# Designing a minibinder for a YdhG-like protein

The target is a YdhG-like domain-containing protein from Sphingobacteriaceae.

Target sequence: MPAKNIDEYISGFPADIQRRLQEVRTAIKQAVPEAEEAIKYAIPTFVLNGNIVSFAAYKNHIGVYPVPKGDEKFERAIASFKAEKSTAQFRHNMPIPLQMISELTRLRVKEMSEEAAVKKIK

Starting binder sequence: MTETERLYVDLSEAELRTTLLVVEGIISDYREDPGDDGIPRTAYEAMLRVRAALRALLARRAQ

In silico complex, binder last:
């Protein structure tokens, strides 16, 4: 059965992975403190008027979804971590670029706000 | 009460496109790095069906 909340989700992993998951969680929460925690897709998800960002640990990496579009500097910085069209992957044997995760989260909120403004124009 | 009832969701095209990107990413990671992830196989299988449904829905909206 899926975990009911992020604390329960994290508790199911080895101690080192738990620490890494808490770092990702904290980076997201600090970037958008008004966001709420949830479980969606069976994984940790942050919500503010819709799903902002989700993340999960796998055997060899942490996945973060989705990766929004950003300026040229952001695109260059995240390029070595991207997989698929909109996934970021952070291997367990490498440092997690927490500032990049915070930037990614802020970009997601901006993207969603712009989408909401277009919907309201109707 | 029906246990097989399918539910309607009122999501924008932008929200549907984002959901599809997330689901595709999770499916790819799950397959690439299987095992100890806390995602039940039943949840993964449901995501495959969601991916198919979203692809079909978005194709219709493009017409």
């Amino acid at each position: 059965m899926p975990a009911k909340n992020i604390d329960e989700y994290i508790s199911g992993f080895p101690a080192d992975i738990q620490r890494r998951l808490q770092e990702v969680r904290t980076a997201i929460k600090q970037a958008v403190p008004e966001a709420e925690e949830a479980i969606k897709y069976a994984i940790p998800t942050f919500v503010l008027n819709g799903n902002i960002v989700s993340f999960a640990a796998y055997k060899n990496h942490i996945g973060v979804y989705p990766v929004p579009k950003g300026d040229e500097k952001f695109e260059r910085a995240i390029a070595s971590f991207k997989a698929e069209k909109s996934t970021a992957q952070f291997r367990h044997n490498m440092p997690i670029p927490l500032q990049m995760i915070s930037e990614l989260t802020r970009l997601r909120v901006k993207e969603m706000s712009e989408e909401a403004a277009v919907k309201k124009i109707k | 009460m029906t246990e097989t009832e399918r539910l309607y969701v009122d999501l924008s095209e932008a929200e549907l496109r984002t959901t599809l990107l997330v689901v595709e990413g999770i499916i790819s990671d799950y397959r690439e790095d299987p095992g100890d992830d806390g995602i039940p196989r039943t949840a993964y299988e449901a995501m495959l069906r969601v991916r198919a449904a979203l692809r079909a829905l978005l194709a219709r909206r493009a017409q």

Every structure and binding outcome here comes from computation, not from experiment.

## Helix 2 and the contacts beyond it

Binder D29, in helix 2, hydrogen-bonds to target H61, Y65 and Q89, while binder D37, in a loop, rests against target Y58. What follows from the mutations D29V and D37H?

The mutant is predicted to bind far more weakly, so the starting design remains the running best. No reliable bound structure emerges. Valine cannot make aspartate's hydrogen bonds, a likely cost, although D37H may contribute.

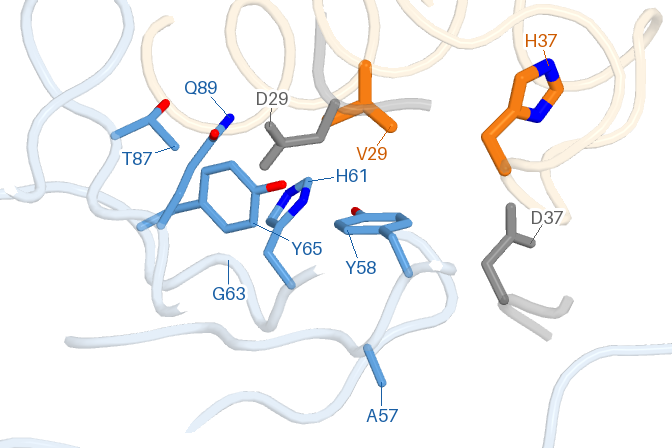
D29V and D37H near target Y58, H61, Y65 and Q89, with old side chains gray, new ones orange and target residues blue. In every panel, a dashed line is a polar contact in that particular model; the text follows the consensus of the predictions, so the two can differ.

In helix 2, binder V22 sits against target Y41, Y65 and P66, and binder G25 just grazes target Y65 and T87. How do V22I and G25S fare?

Predicted affinity is lower, and neither is kept. I22 loses target Y65, while S25 meets that ring and hydrogen-bonds to the backbone of target S86. Both side chains are larger and may crowd a close fit.

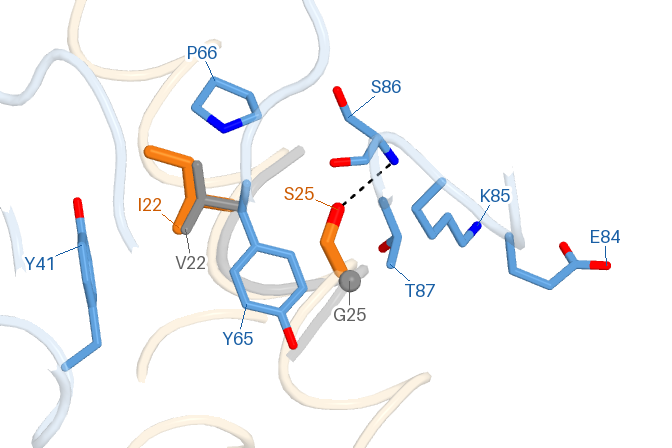
V22I and G25S near target Y41, Y65, P66 and S86.

In helix 3, binder P40 touches target M1 and P2, and binder M47 touches target Y41. What happens with P40I and M47S?

Computed binding goes down sharply, and the pair is dropped. The complex cannot be modelled with confidence, so there are no new contacts to explain the result. Serine is polar and a poor helix former, which could unsettle helix 3.

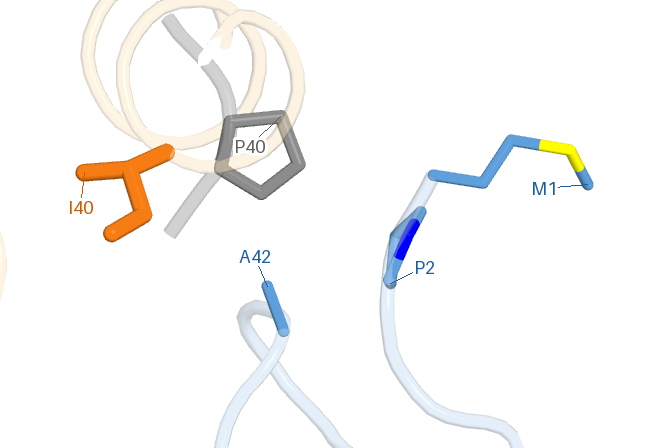
P40I near target M1, P2 and A42, with the mutant overlaid on the earlier design's pose.

Binder I26 nestles among target Y41, I43 and Y65, and binder E32 hydrogen-bonds to target Q89. What do I26S and E32Q do?

Predicted binding is much weaker, leaving the running best unchanged. The binder shifts on the target. Q32 keeps its hydrogen bond, but S26 reaches only target Y65. Serine probably fills this hydrophobic patch poorly.

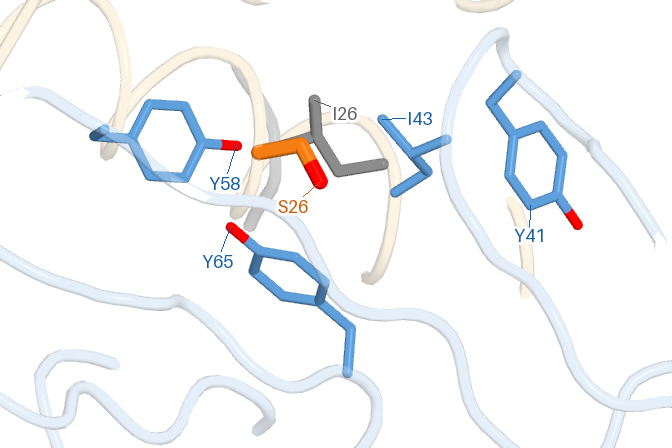
I26S near target Y41, I43, Y58 and Y65.

Neither binder L11, in a loop, nor binder A46, in helix 3, makes lasting contact with the target. What is the effect of L11Y and A46V?

This mutant is predicted to bind more tightly and becomes the running best, carrying both mutations forward. Neither new residue holds a steady target contact. Elsewhere, binder D37 meets target F13, and binder P40 leaves target M1 and P2. The contacts do not explain the gain, though an indirect effect on the binder's shape is possible.

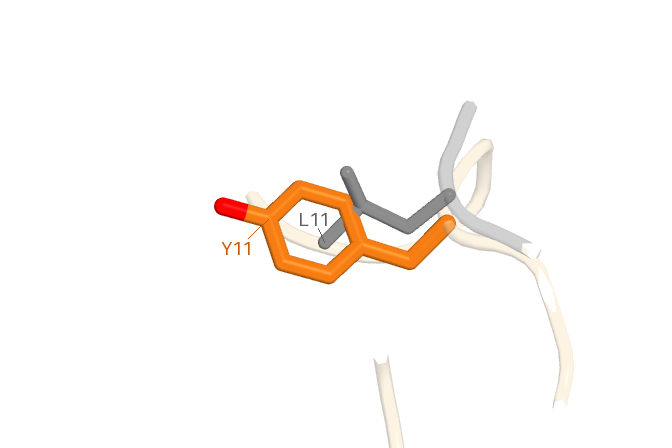
L11Y, with no target residue near enough to be drawn.

## The surfaces around target H61, Y41 and K85

Binder D29 hydrogen-bonds to target H61, Y65 and Q89. Binder D33, in the loop after helix 2, lies along target Y58 to H61 and hydrogen-bonds to the side chains and backbone of N60 and H61. How does the design respond to D29Y and D33Y?

Predicted affinity is far lower, and both aspartates stay. The mutant has no dependable docked structure. Bulky rings probably cannot reproduce the short-range hydrogen bonding of compact carboxylates.

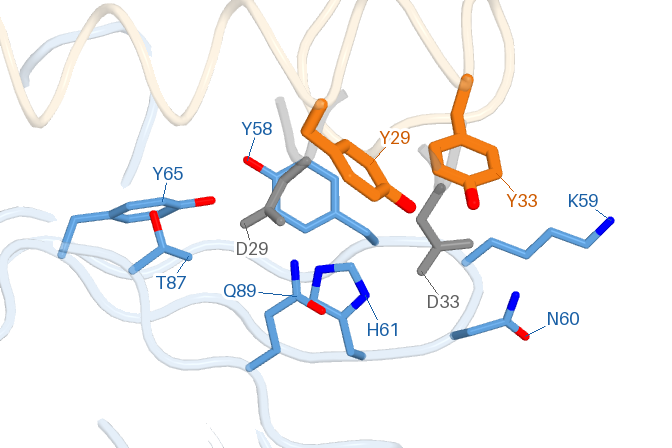
D29Y and D33Y near target Y58, N60, H61, Y65 and Q89.

Binder T19 leans on target Y41, and binder L21 on target K85 and S86. What comes of T19H and L21F?

Computed binding goes down steeply, so neither is adopted. H19 hydrogen-bonds to target Y41, but F21 only brushes target K85 and S86. Either ring may be awkward to accommodate here, and the new hydrogen bond does not rescue the pair.

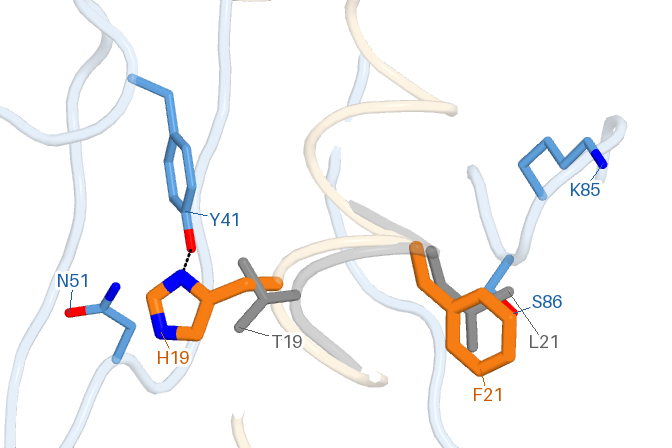
T19H and L21F near target Y41, K85 and S86.

Binder L21 contacts target K85 and S86, while binder P34, in a loop, skims target K59. What about L21A and P34G?

Predicted binding is about the same, and the running best stands. A21 makes little contact, and G34 grazes target Y58. Binder E24 gains a salt bridge to target K85, while binder S28 loses its hydrogen bond to target E84. These changes may offset each other, or this edge of the interface may contribute little.

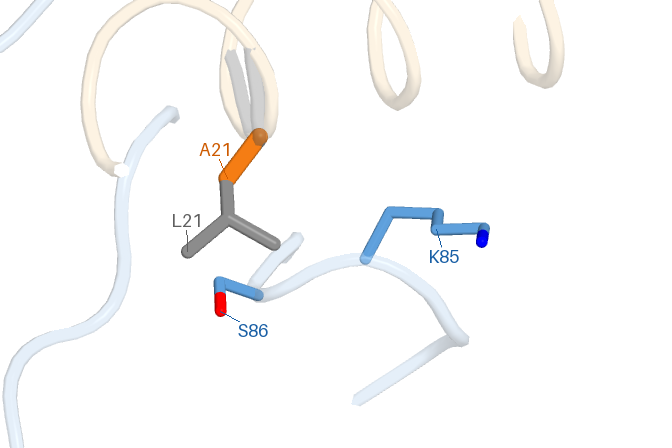
L21A near target K85 and S86.

Binder V22 lies against target Y41, Y65 and P66, and binder D29 bonds to target H61, Y65 and Q89. Where do V22L and D29E lead?

The mutant is predicted to bind much more weakly and is set aside. Its placement on the target is uncertain. Each mutation preserves the chemistry but adds a carbon, suggesting that size and reach matter at one or both positions.

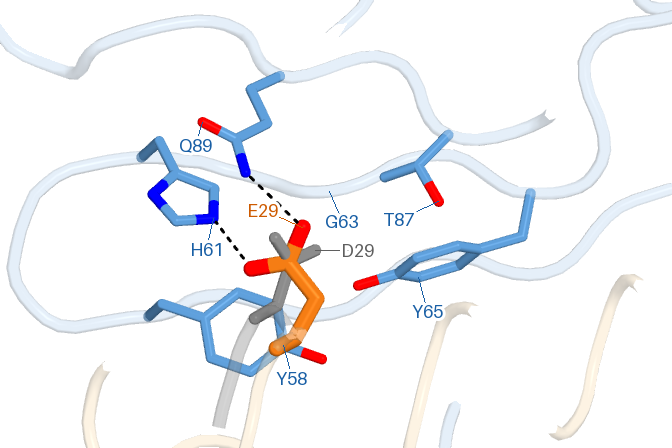
D29E near target Y58, H61, Y65 and Q89.

Binder I26 contacts target Y41, I43 and Y65, and binder D37 now touches target F13. How do I26F and D37V perform?

Predicted binding is far weaker, and the pair is discarded. F26 retains only target I43, V37 scarcely reaches target F13, and binder V23 loses target Y41. Together with I26S, this suggests that the patch needs isoleucine's shape as well as its hydrophobicity, although neither mutation is tested alone.

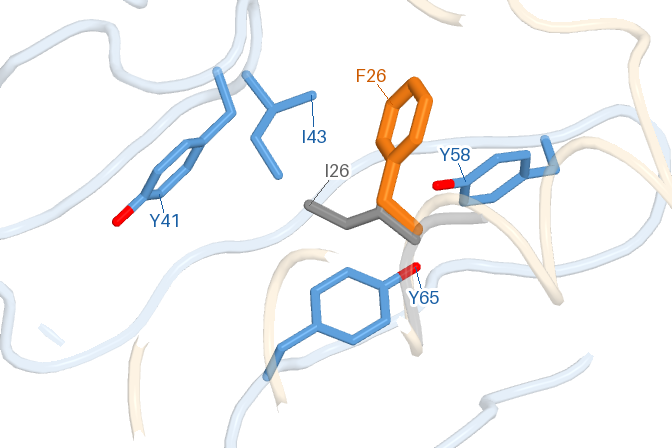
I26F near target Y41, I43, Y58 and Y65.

Binder L21 rests on target K85 and S86, and binder D33 hydrogen-bonds to target N60 and H61. What results from L21F and D33Q?

Predicted affinity is much lower, so the running best holds. The binder changes position, and its V22 and V23 lose target Y41. F21 touches target K85, while Q33 merely skims target K59. Losing aspartate's hydrogen bonds is a plausible cause, but L21F also appears in an earlier mutant with much weaker predicted binding.

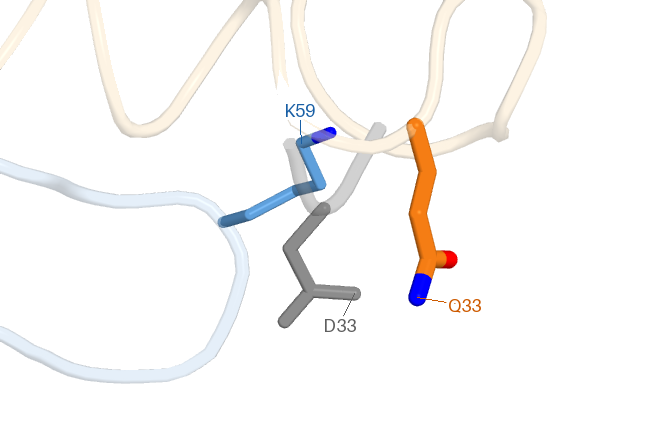
D33Q near target K59, with the old binder overlaid on the mutant's pose.

Binder L21 meets target K85 and S86, whereas binder L54, in helix 3, has no persistent target contact. What do L21E and L54A bring?

Computed binding goes down, and neither is retained. E21 hydrogen-bonds to target S86 but forms no salt bridge with target K85, and A54 stays clear of the target. The new charge may be poorly compensated, or trimming L54 may loosen the binder's own fold.

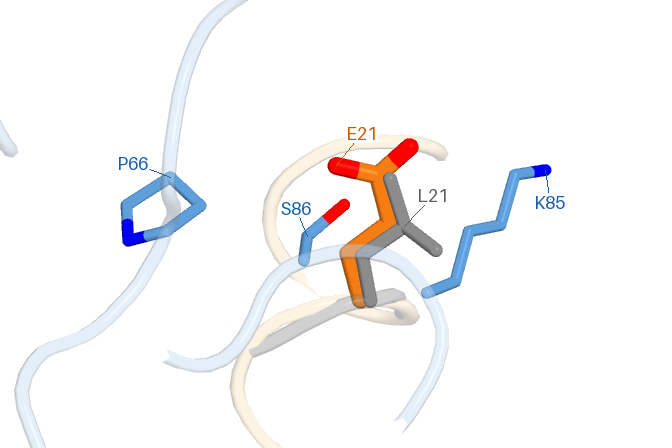
L21E near target P66, K85 and S86.

## Helix 3 and the flanks of helix 2

Binder I39, in helix 3, touches target I43 and Y58, and binder L21 touches target K85 and S86. How does a mutant with L21M and I39V compare?

Predicted affinity is essentially unchanged, and the running best stays. M21 makes only glancing contact, V39 keeps target Y58 but loses I43, and the backbone of binder G38 hydrogen-bonds to target Y9. Both positions seem to tolerate modest nonpolar changes.

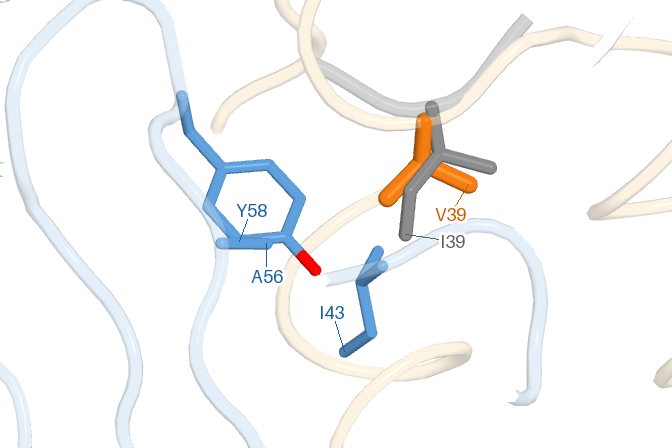
I39V near target I43, A56 and Y58.

Binder T19 contacts target Y41, and binder D29 hydrogen-bonds to target H61, Y65 and Q89. What happens with T19F and D29R?

The mutant is predicted to bind far more weakly and is not kept. No trustworthy complex is obtained. Arginine reverses the charge and greatly lengthens the side chain. Every replacement of D29 accompanies a large predicted loss, which points to this aspartate, although each comes with a second mutation.

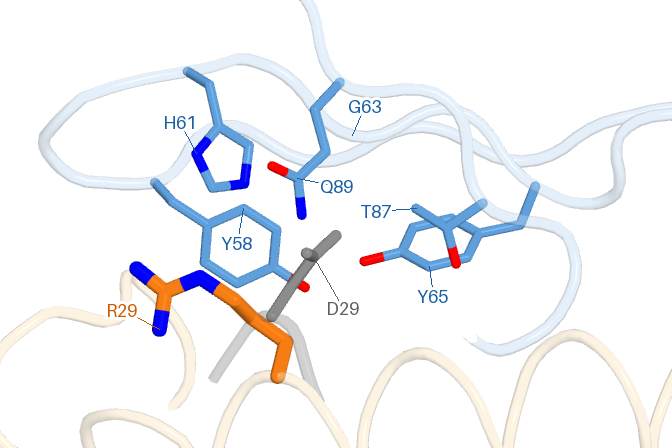
D29R near target Y58, H61, Y65 and Q89.

Binder T18 lightly touches target P66 and R108, and binder P34 lightly touches target K59. What is the effect of T18R and P34G?

Computed binding holds roughly level, so neither is carried forward. G34 again grazes target Y58. R18 lies against target P66 and forms salt bridges with target E111 and E115, but also approaches the positively charged target R108. Attraction and repulsion may roughly cancel.

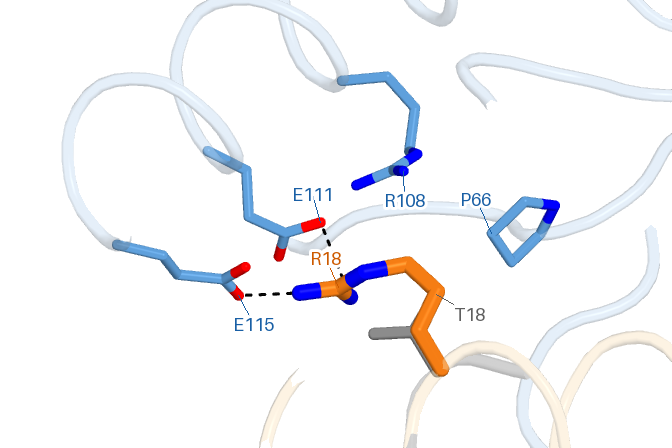
T18R near target P66, R108, E111 and E115.

In the running best, binder P40 has no lasting target contact, and binder M47 touches target Y41. How do P40I and M47A fare?

Predicted binding is stronger, and this mutant becomes the running best with both mutations. I40 settles against target F13 and Y58, while A47 has no steady contact. Binder V46 now meets target Y41, binder T42 meets target P2, and binder I39 trades target I43 for Y9. Helix 3 appears to find a better hydrophobic fit.

P40I with M47S has much weaker predicted binding, so isoleucine alone is no guarantee. Alanine's greater helix preference could explain the contrast, but the earlier mutant also lacks L11Y and A46V.

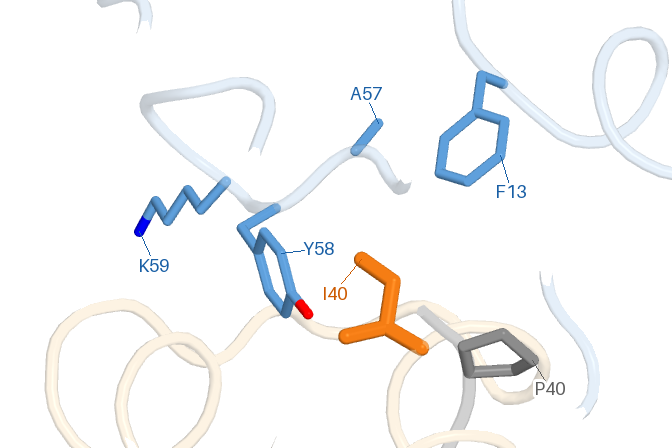
P40I near target F13, Y58 and K59, with the old binder overlaid on the mutant's pose.

Binder Y30 grazes target Y58, and binder V46 rests against target Y41. What follows from Y30E and V46A?

Predicted affinity stays about the same, and the running best is retained. E30 lies against target Y58, A46 still touches target Y41, and binder V50 joins it there. Position 46 apparently does not require valine in this setting.

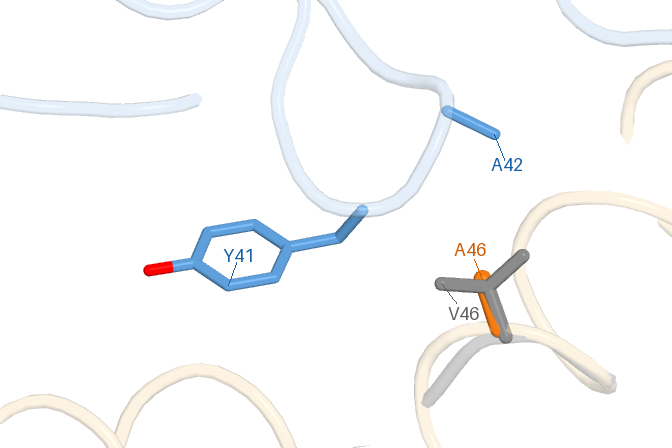
V46A near target Y41 and A42.

## The interface as a whole

The best design overall carries L11Y, P40I, A46V and M47A. It is predicted to bind far more tightly than the starting design, with a confidently modelled interface.

Final binder sequence: MTETERLYVDYSEAELRTTLLVVEGIISDYREDPGDDGIIRTAYEVALRVRAALRALLARRAQ

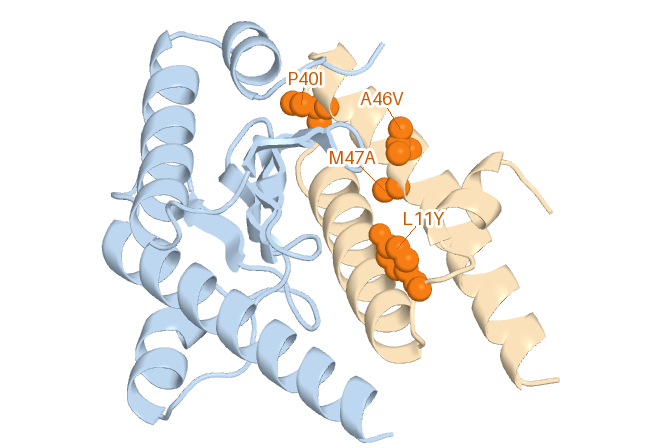
The final complex, with the target pale blue, the binder pale orange and side chains that differ from the start as orange spheres.

Because mutations come in pairs, preferences at single positions remain inferences. The predictions favor short, acidic side chains at binder D29 and D33, hydrogen-bonded to target N60, H61, Y65 and Q89. They also favor branched aliphatic side chains of the original size at binder V22 and I26, covering target Y41, I43, Y65 and P66. On helix 3, they favor isoleucine at binder position 40, against target F13 and Y58, combined with alanine at 47 in a design carrying Y11 and V46.

The edges appear more forgiving: alanine or methionine at binder position 21, arginine at 18 and glycine at 34 all occur in mutants with little predicted change. The predictions argue against replacing either key aspartate, enlarging V22, or putting serine or phenylalanine at binder position 26. They also suggest caution with rings at binder positions 19 and 21, and show that an added hydrogen bond or salt bridge need not raise predicted affinity.